The target is a DUF2783 domain-containing protein from Pseudomonadota, and its largely helical binding site poses a problem of mixed chemistry. Aliphatic side chains and aromatic rings lie among amides and an exposed carboxylate. A binder has to cover the greasy surface without leaving the polar groups stripped of water and short of hydrogen-bond partners.

Target sequence: MTKKLHLTTNLTDCDDVYQMLIDMHFELTSEESQTANAKLILALANHIGDSALIQQAINIVRANTINWRSEMQSSE

Starting minibinder, 79 residues: MRKEFEKLLKELSEKHGLSEEQKRRIEGYYSLAEELAKESGDDSSISFFLRGMKRVKGESATIVLAVLAAIAAILVLAN

Structure prediction before any mutation:
Amino acid sequence: MTKKLHLTTNLTDCDDVYQMLIDMHFELTSEESQTANAKLILALANHIGDSALIQQAINIVRANTINWRSEMQSSE
Amino acid sequence: MRKEFEKLLKELSEKHGLSEEQKRRIEGYYSLAEELAKESGDDSSISFFLRGMKRVKGESATIVLAVLAAIAAILVLAN
Repeated sequence: MTKKLHLTTNLTDCDDVYQMLIDMHFELTSEESQTANAKLILALANHIGDSALIQQAINIVRANTINWRSEMQSSE
Repeated sequence: MRKEFEKLLKELSEKHGLSEEQKRRIEGYYSLAEELAKESGDDSSISFFLRGMKRVKGESATIVLAVLAAIAAILVLAN
């Protein structure tokens, strides 16, 4: 059909991926988990190895985050 | 799929006692998955995120938030 996300499609049974992420965060504090996620992002970005793709990803995430921040302000 | 997200978020919130800020973070991650689905023309990003929500229901609130954040990041890098 349309293209599917490589990671999600190739991992049709994604239970291993979810469990590996769960294990990575086991017994971490919130701050440690944020750092671990940042390190994971860098490792994955290094595997991709294409700064143009990384920039596109950054732009999408930043725009979405800023828009969602506006939504937080409206939730009284 | 939005209705399924809201049901799962409610279940997670009730089970783990999520604060309003924590719920908003999860909603933000879901919003990103929606944006990716819209741009790709299919809902696989949303489906992957929702499956993650189902998988983490038995975990602590810290793990739920951290894993859902990681899933959102993986979706961005995979698209």

Nothing here has been assayed; the structures and all effects on binding are a model's predictions.

Three of the binder's four helices meet the site. Helix 2 runs past target I60, N64 and W68, helix 3 faces target D15 and Y18, and helix 4 lies along target L21, H25, N37, I41 and L44. Each step introduces mutations into the parent sequence, meaning the best binder so far.

## Step 1: A66G

Binder A66, in helix 4, rests against target H25 and makes a backbone hydrogen bond with target N37. With A66G, the binder may well bind less avidly than the starting design, by the model's estimate. The variant has no reliable placement on the target, so its contacts cannot be read. Loss of the methyl group, or glycine's poor helix propensity, could be responsible. The parent sequence stands.

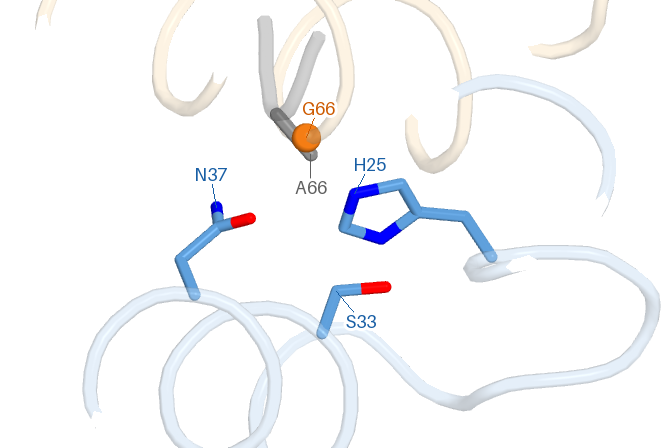
Binder mutation A66G beside target H25, S33 and N37, with the old side chain in gray, the new one in orange and target residues in blue. Throughout, dashed lines are the polar contacts of just the one model drawn; the discussion ignores those that don't recur across predictions.

## Step 2: S45K and A66G

The same removal of the methyl beside target H25 now comes with S45K, at a helix 3 position that has no lasting target contact. After both mutations, the binder is predicted to gain affinity over the parent sequence. G66 makes backbone hydrogen bonds with both target H25 and N37, perhaps because it allows a closer approach, while binder F48 loses touch with target T8. Only K45 distinguishes this variant from step 1, yet it finds no steady partner, so the contacts do not explain the reversal. Both mutations are carried forward.

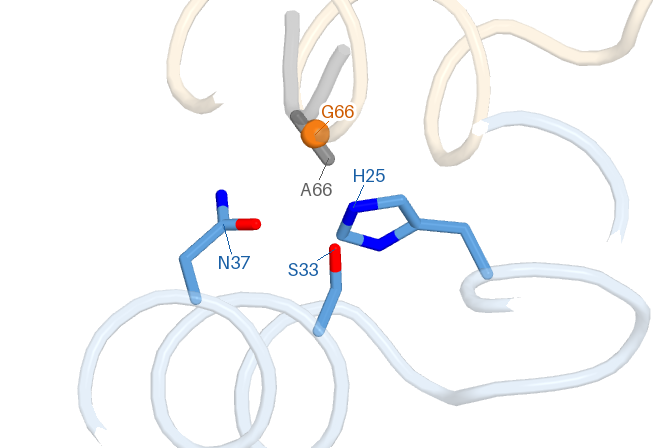
Binder mutation A66G with target H25, S33 and N37.

## Step 3: R55M, G66A, A69I and N79M

In helix 3, R55 lies against target Y18 and I22 and hydrogen-bonds to target Q19. G66 bonds with target H25 and N37, A69 grazes that same asparagine, and the terminal N79 has a backbone hydrogen bond with target K4. The modelled complex bearing all four mutations is likely far looser than with the parent sequence.

M55 touches target D15 and Y18, A66 regains its original contacts, I69 remains marginal, and M79 moves to target Q56, A57 and I60. Binder I63 also leaves target H25. The lost hydrogen bonds to target Q19, H25 and K4 may outweigh the added nonpolar contact, but no single mutation can be blamed. None is kept.

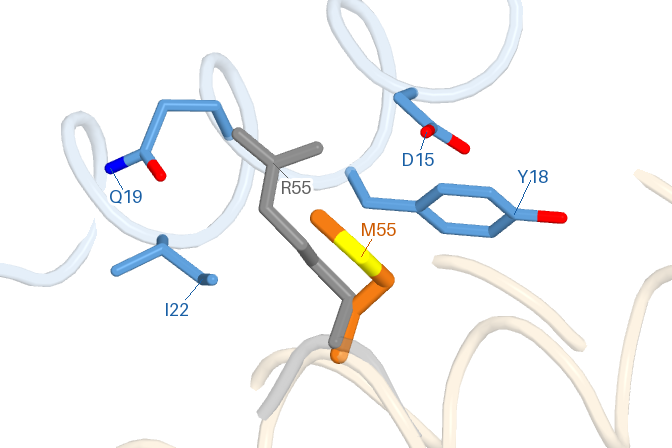
Binder mutation R55M with target D15, Y18, Q19 and I22.

## Step 4: T62F and A70M

In helix 4, T62 skims the target around L28 to S33, and A70 sits against target L21. With T62F and A70M, the binder is expected to bind far less avidly. No dependable bound structure emerges. Both side chains grow, and either could hold the helix away from the target. The pair is dropped.

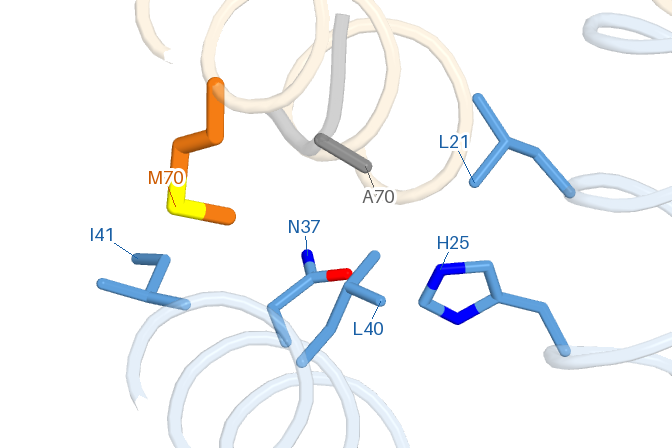
Binder mutation A70M, laid onto the earlier design's pose, with target L21, H25, N37, L40 and I41.

## Step 5: L77P

L77, at the end of helix 4, nestles against target L44 and I48. After L77P, the binder shows a large computed loss in affinity, and the model cannot settle on a binding mode. Proline lacks both leucine's reach and a backbone NH, so it probably gives up the hydrophobic contact and distorts the last turn. Leucine stays.

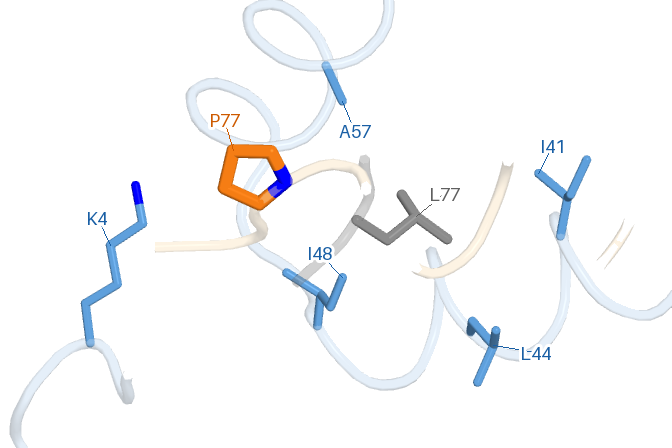
Binder mutation L77P, laid onto the earlier design's pose, with target K4, I41, L44, I48 and A57.

## Step 6: E27V and A70Y

E27, in helix 2, leans on target W68, while A70 meets target L21. The complex bearing E27V and A70Y is predicted to be much looser than with the parent sequence, and its geometry is uncertain. Tyrosine may be too large for the space at position 70, although a β-branched valine could also weaken helix 2. Neither is retained.

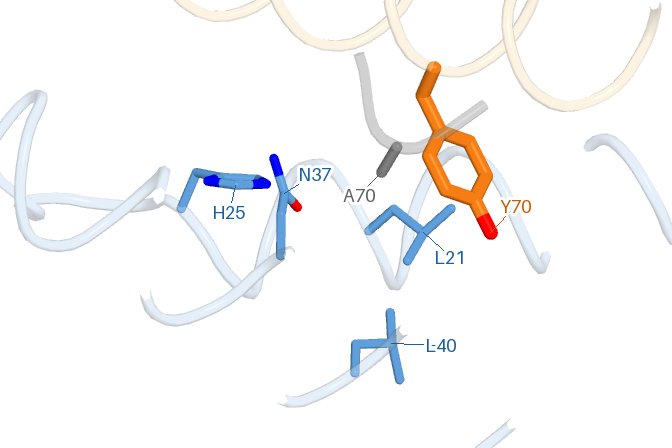
Binder mutation A70Y with target L21, H25, N37 and L40.

## Step 7: E35T

E35, in helix 2, hydrogen-bonds to target N64. With E35T, the model suggests that the binder may well bind just as before. Threonine preserves the hydrogen bond, and binder L32 picks up target V61. The neutral amide apparently accepts a hydroxyl partner as readily as a carboxylate. The parent sequence is unchanged.

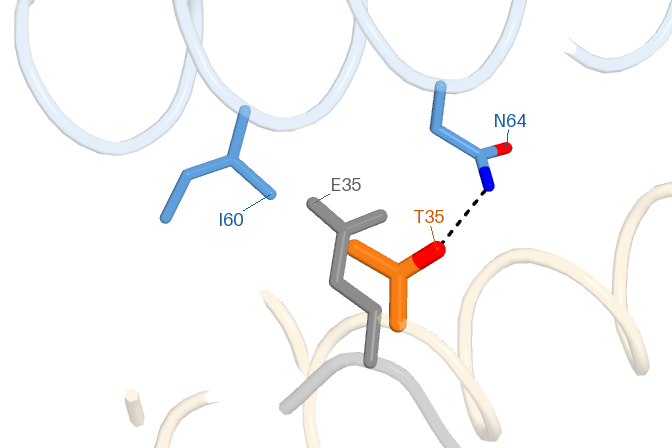
Binder mutation E35T with target I60 and N64.

## Step 8: T62M and V76L

Near opposite ends of helix 4, T62 brushes the target around L28 to S33, and V76 contacts target A57 and V61. After T62M and V76L, predicted affinity falls far below that of the parent sequence. There is no trustworthy structure to inspect. Added bulk at either end could unseat the helix, and both mutations are discarded.

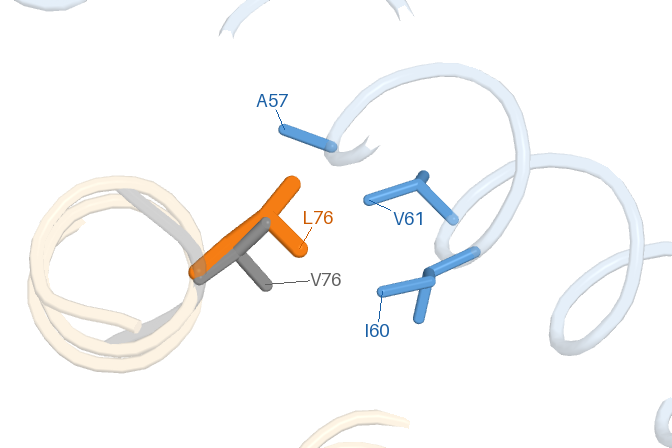
Binder mutation V76L with target A57, I60 and V61.

## Step 9: R55M and I63M

R55 spans target Y18, Q19 and I22, and I63 in helix 4 fits against target I22, H25 and F26. The computed complex with two methionines here is likely far looser, and no clear arrangement is found. R55M is shared with step 3, which casts suspicion on losing arginine's polar head, but it is never tested alone. The parent sequence keeps both residues.

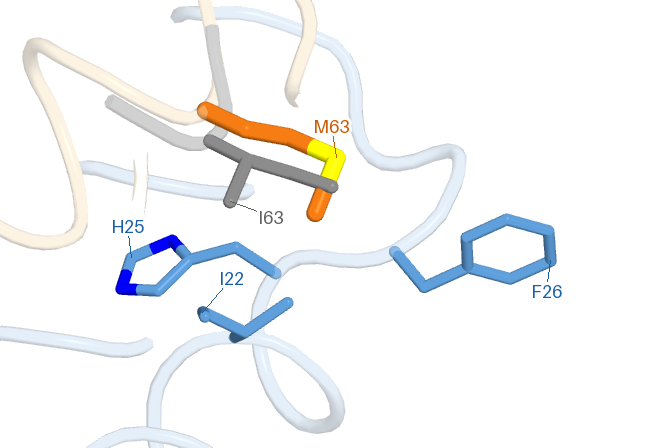
Binder mutation I63M with target I22, H25 and F26.

## Step 10: E27Q and A70N

Amides replace E27, next to target W68, and A70, next to target L21. With this pair, the binder is predicted to bind much less avidly, and it cannot be placed with confidence. E27Q removes a charge but keeps the shape, whereas A70N puts a larger, polar group against a leucine. Either could contribute, and both are dropped.

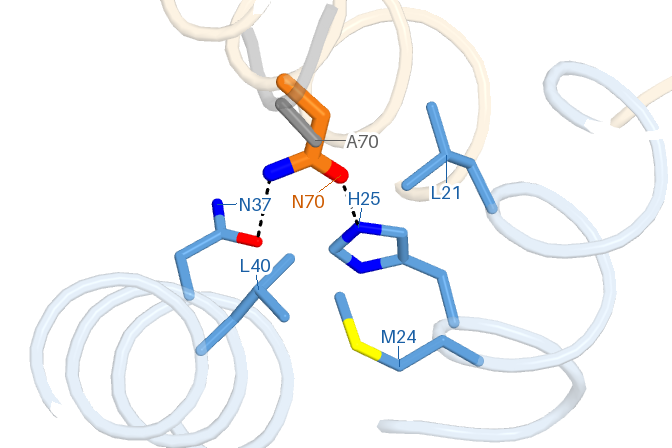
Binder mutation A70N with target L21, M24, H25, N37 and L40.

## Step 11: A70T

A70, with its methyl on target L21, now changes alone. After A70T, the binder is expected to lose affinity relative to the parent sequence. Threonine keeps that contact and even adds hydrogen bonds to target H25 and N37. These may not repay the cost of desolvating a hydroxyl and fitting a branched side chain into a close-set helix. Alanine stays.

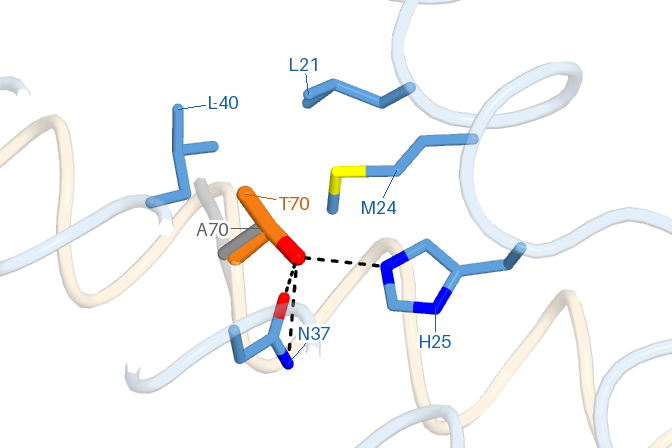
Binder mutation A70T with target L21, M24, H25, N37 and L40.

## Step 12: G28Q, E39D, V76I and L77R

In helix 2, G28 only grazes target N64 and W68, as E39 does target I60. V76 covers target A57 and V61, and L77 covers target L44 and I48. The complex bearing these four mutations is modelled as far looser, with no well-defined structure. Arginine's charge on a hydrophobic patch is a plausible cause, though the other three cannot be cleared. All are discarded.

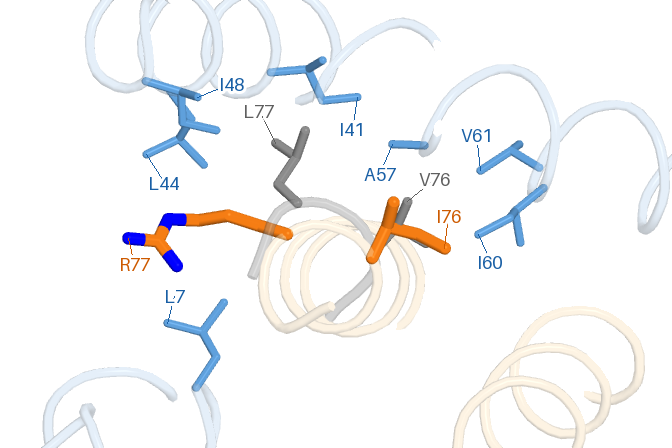
Binder mutations L77R and V76I with target L7, I41, L44, I48, A57, I60 and V61.

## Step 13: R55K and I74L

R55 hydrogen-bonds to target Q19 while lying across target Y18 and I22, and I74 in helix 4 presses on target L21. With R55K and I74L, the prediction is that the binder may well bind less avidly. K55 touches the same three residues without the hydrogen bond. L74 only skims target L21 and its surroundings, although binder F48 gains target L7. Conserving charge and hydrophobicity is apparently not enough when the shapes change. Neither is kept.

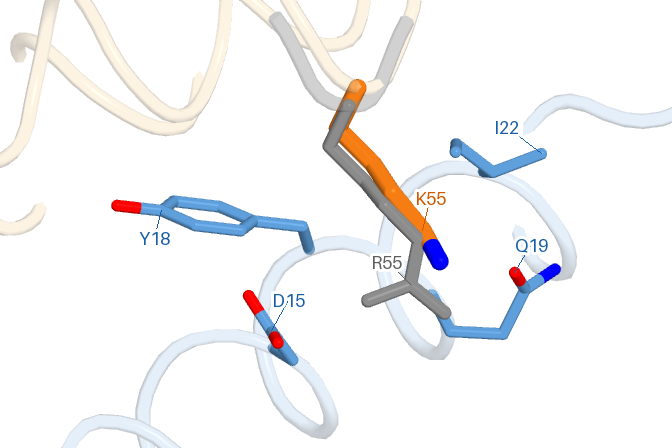
Binder mutation R55K with target D15, Y18, Q19 and I22.

## Step 14: R24H and R25N

In helix 2, R24 touches target M72 and has a backbone hydrogen bond with target W68, while R25 just reaches target Q34. After R24H and R25N, the binder shows a predicted loss in affinity. H24 keeps both interactions and also rests on target W68, while N25 has no steady partner. These contacts do little to explain the loss; trading two helix-friendly, charged arginines may matter more. The parent sequence stands.

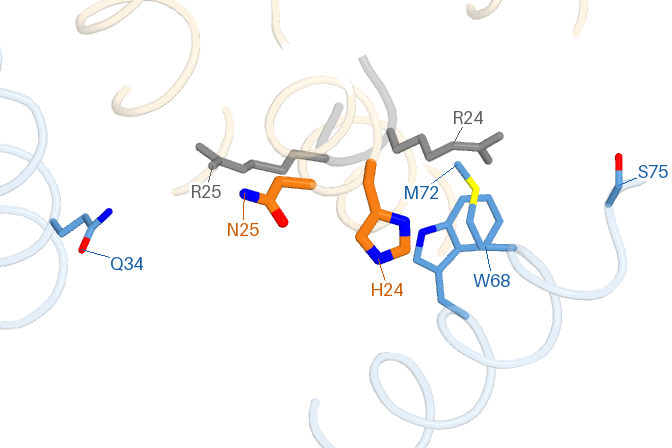
Binder mutations R24H and R25N with target Q34, W68, M72 and S75.

## Step 15: E27D

E27 lies against target W68, and E27D shortens it by one methylene. The modelled complex is likely tighter than with the parent sequence. D27 now hydrogen-bonds to target W68, and binder R24 gains contact with the same tryptophan. The shorter side chain plausibly sets its carboxylate where the indole NH can reach it. E27D is carried forward.

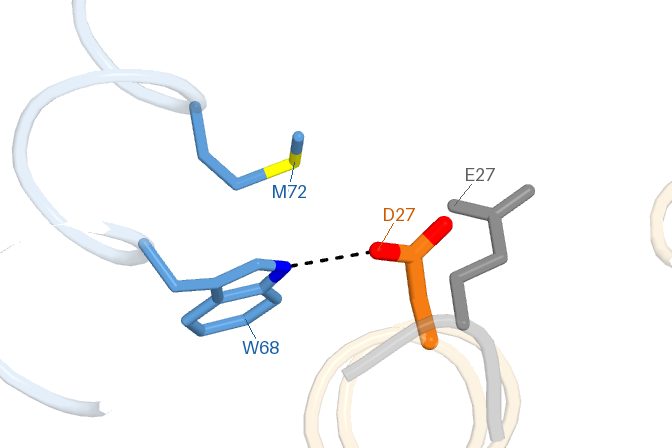
Binder mutation E27D with target W68 and M72.

## Step 16: E35T, S40E, I71T and V76A

In the new parent sequence, E35 only brushes target N64, and S40, also in helix 2, has no steady contact. In helix 4, I71 meets target Y18, and V76 meets target A57 and V61. With all four mutations, the binder is expected to bind more avidly.

T35 both rests on target N64 and hydrogen-bonds to it, while E40 stays unengaged. T71 keeps target Y18, and A76 scarcely reaches valine's former partners. Binder V67 gains target Y18, and binder F48 loses target L11. Smaller side chains may let the helices settle better, but the credit cannot be divided, and E35T alone is neutral in step 7. All four enter the parent sequence.

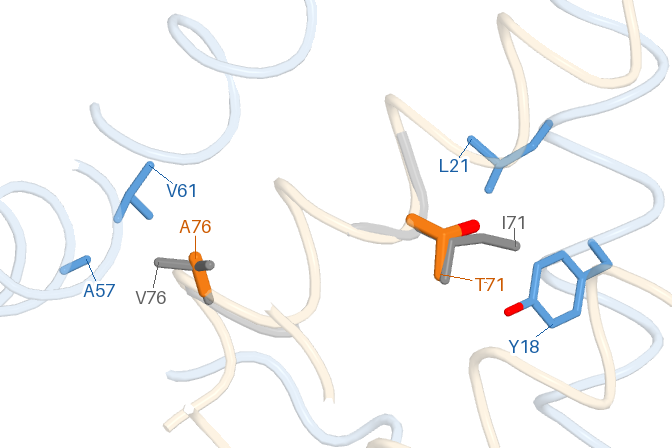
Binder mutations V76A and I71T with target Y18, L21, A57 and V61.

## Step 17: L8K

Binder L8, in helix 1, makes no persistent target contact. After L8K, computed affinity is on a par with the parent sequence. K8 likewise has no partner, which probably accounts for the indifference. A new bond between the backbones of binder N79 and target L5 brings no evident benefit. The mutation is not kept.

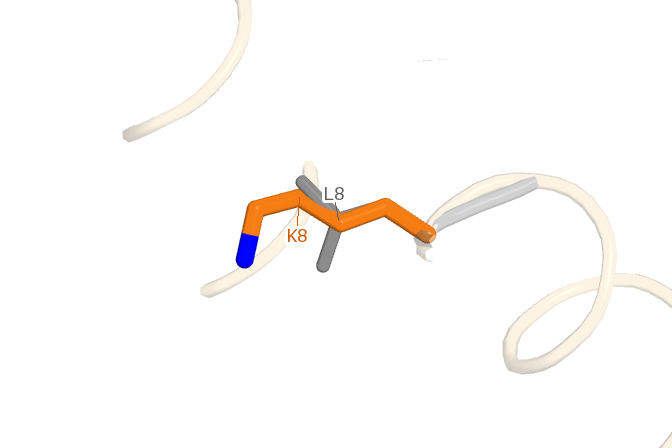
Binder mutation L8K, with no target residue close enough to be drawn.

## The resulting design

The best design is that of step 16, carrying E27D, E35T, S40E, S45K, A66G, I71T and V76A. It is predicted to bind far better than the starting design, through a confidently modelled interface.

Final sequence: MRKEFEKLLKELSEKHGLSEEQKRRIDGYYSLAETLAKEEGDDSKISFFLRGMKRVKGESATIVLGVLAATAAILALAN

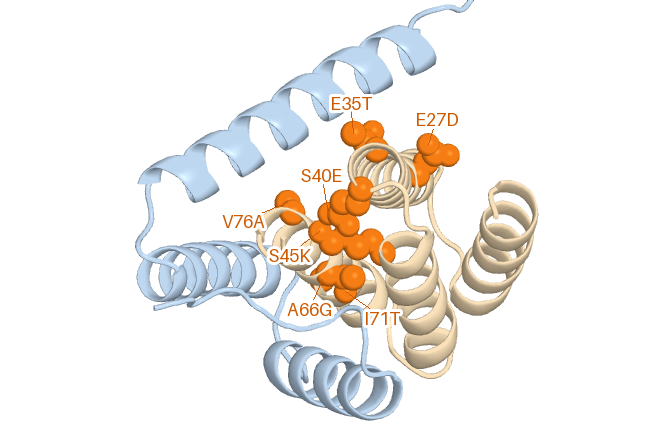
The whole final complex, with the target in pale blue, the binder in pale orange and side chains that differ from the start as orange spheres.

## What the target wants from a binder

The predictions favor a close-fitting, mostly nonpolar helix 4. Binder I63, V67 and I74 cover the target stretch from Y18 to F26, binder A73 meets target I41, and binder L77 supplies an aliphatic side chain for target L44 and I48. Small residues suit the middle of this helix: alanine at 70, and glycine at 66, though the latter is favored only alongside K45. Positions 71 and 76 tolerate smaller residues in the combination tested.

Around this core, the models favor polar groups of suitable reach: aspartate at binder 27 for target W68, a hydrogen-bonding residue at 35 for target N64, and arginine at 55 for target Y18 and Q19. Binder F48 on target Y18, S31 on target N64 and the salt bridge from R51 to target D15 also belong to the interface, but are never varied.

The predictions argue against proline at binder 77 and threonine at 70. Less directly, from combined mutations, they discourage other enlargements at 70, charge at 77, extra bulk at 62 or 76, and replacing R55. An added hydrogen bond appears to help only where the side chain that brings it also fits.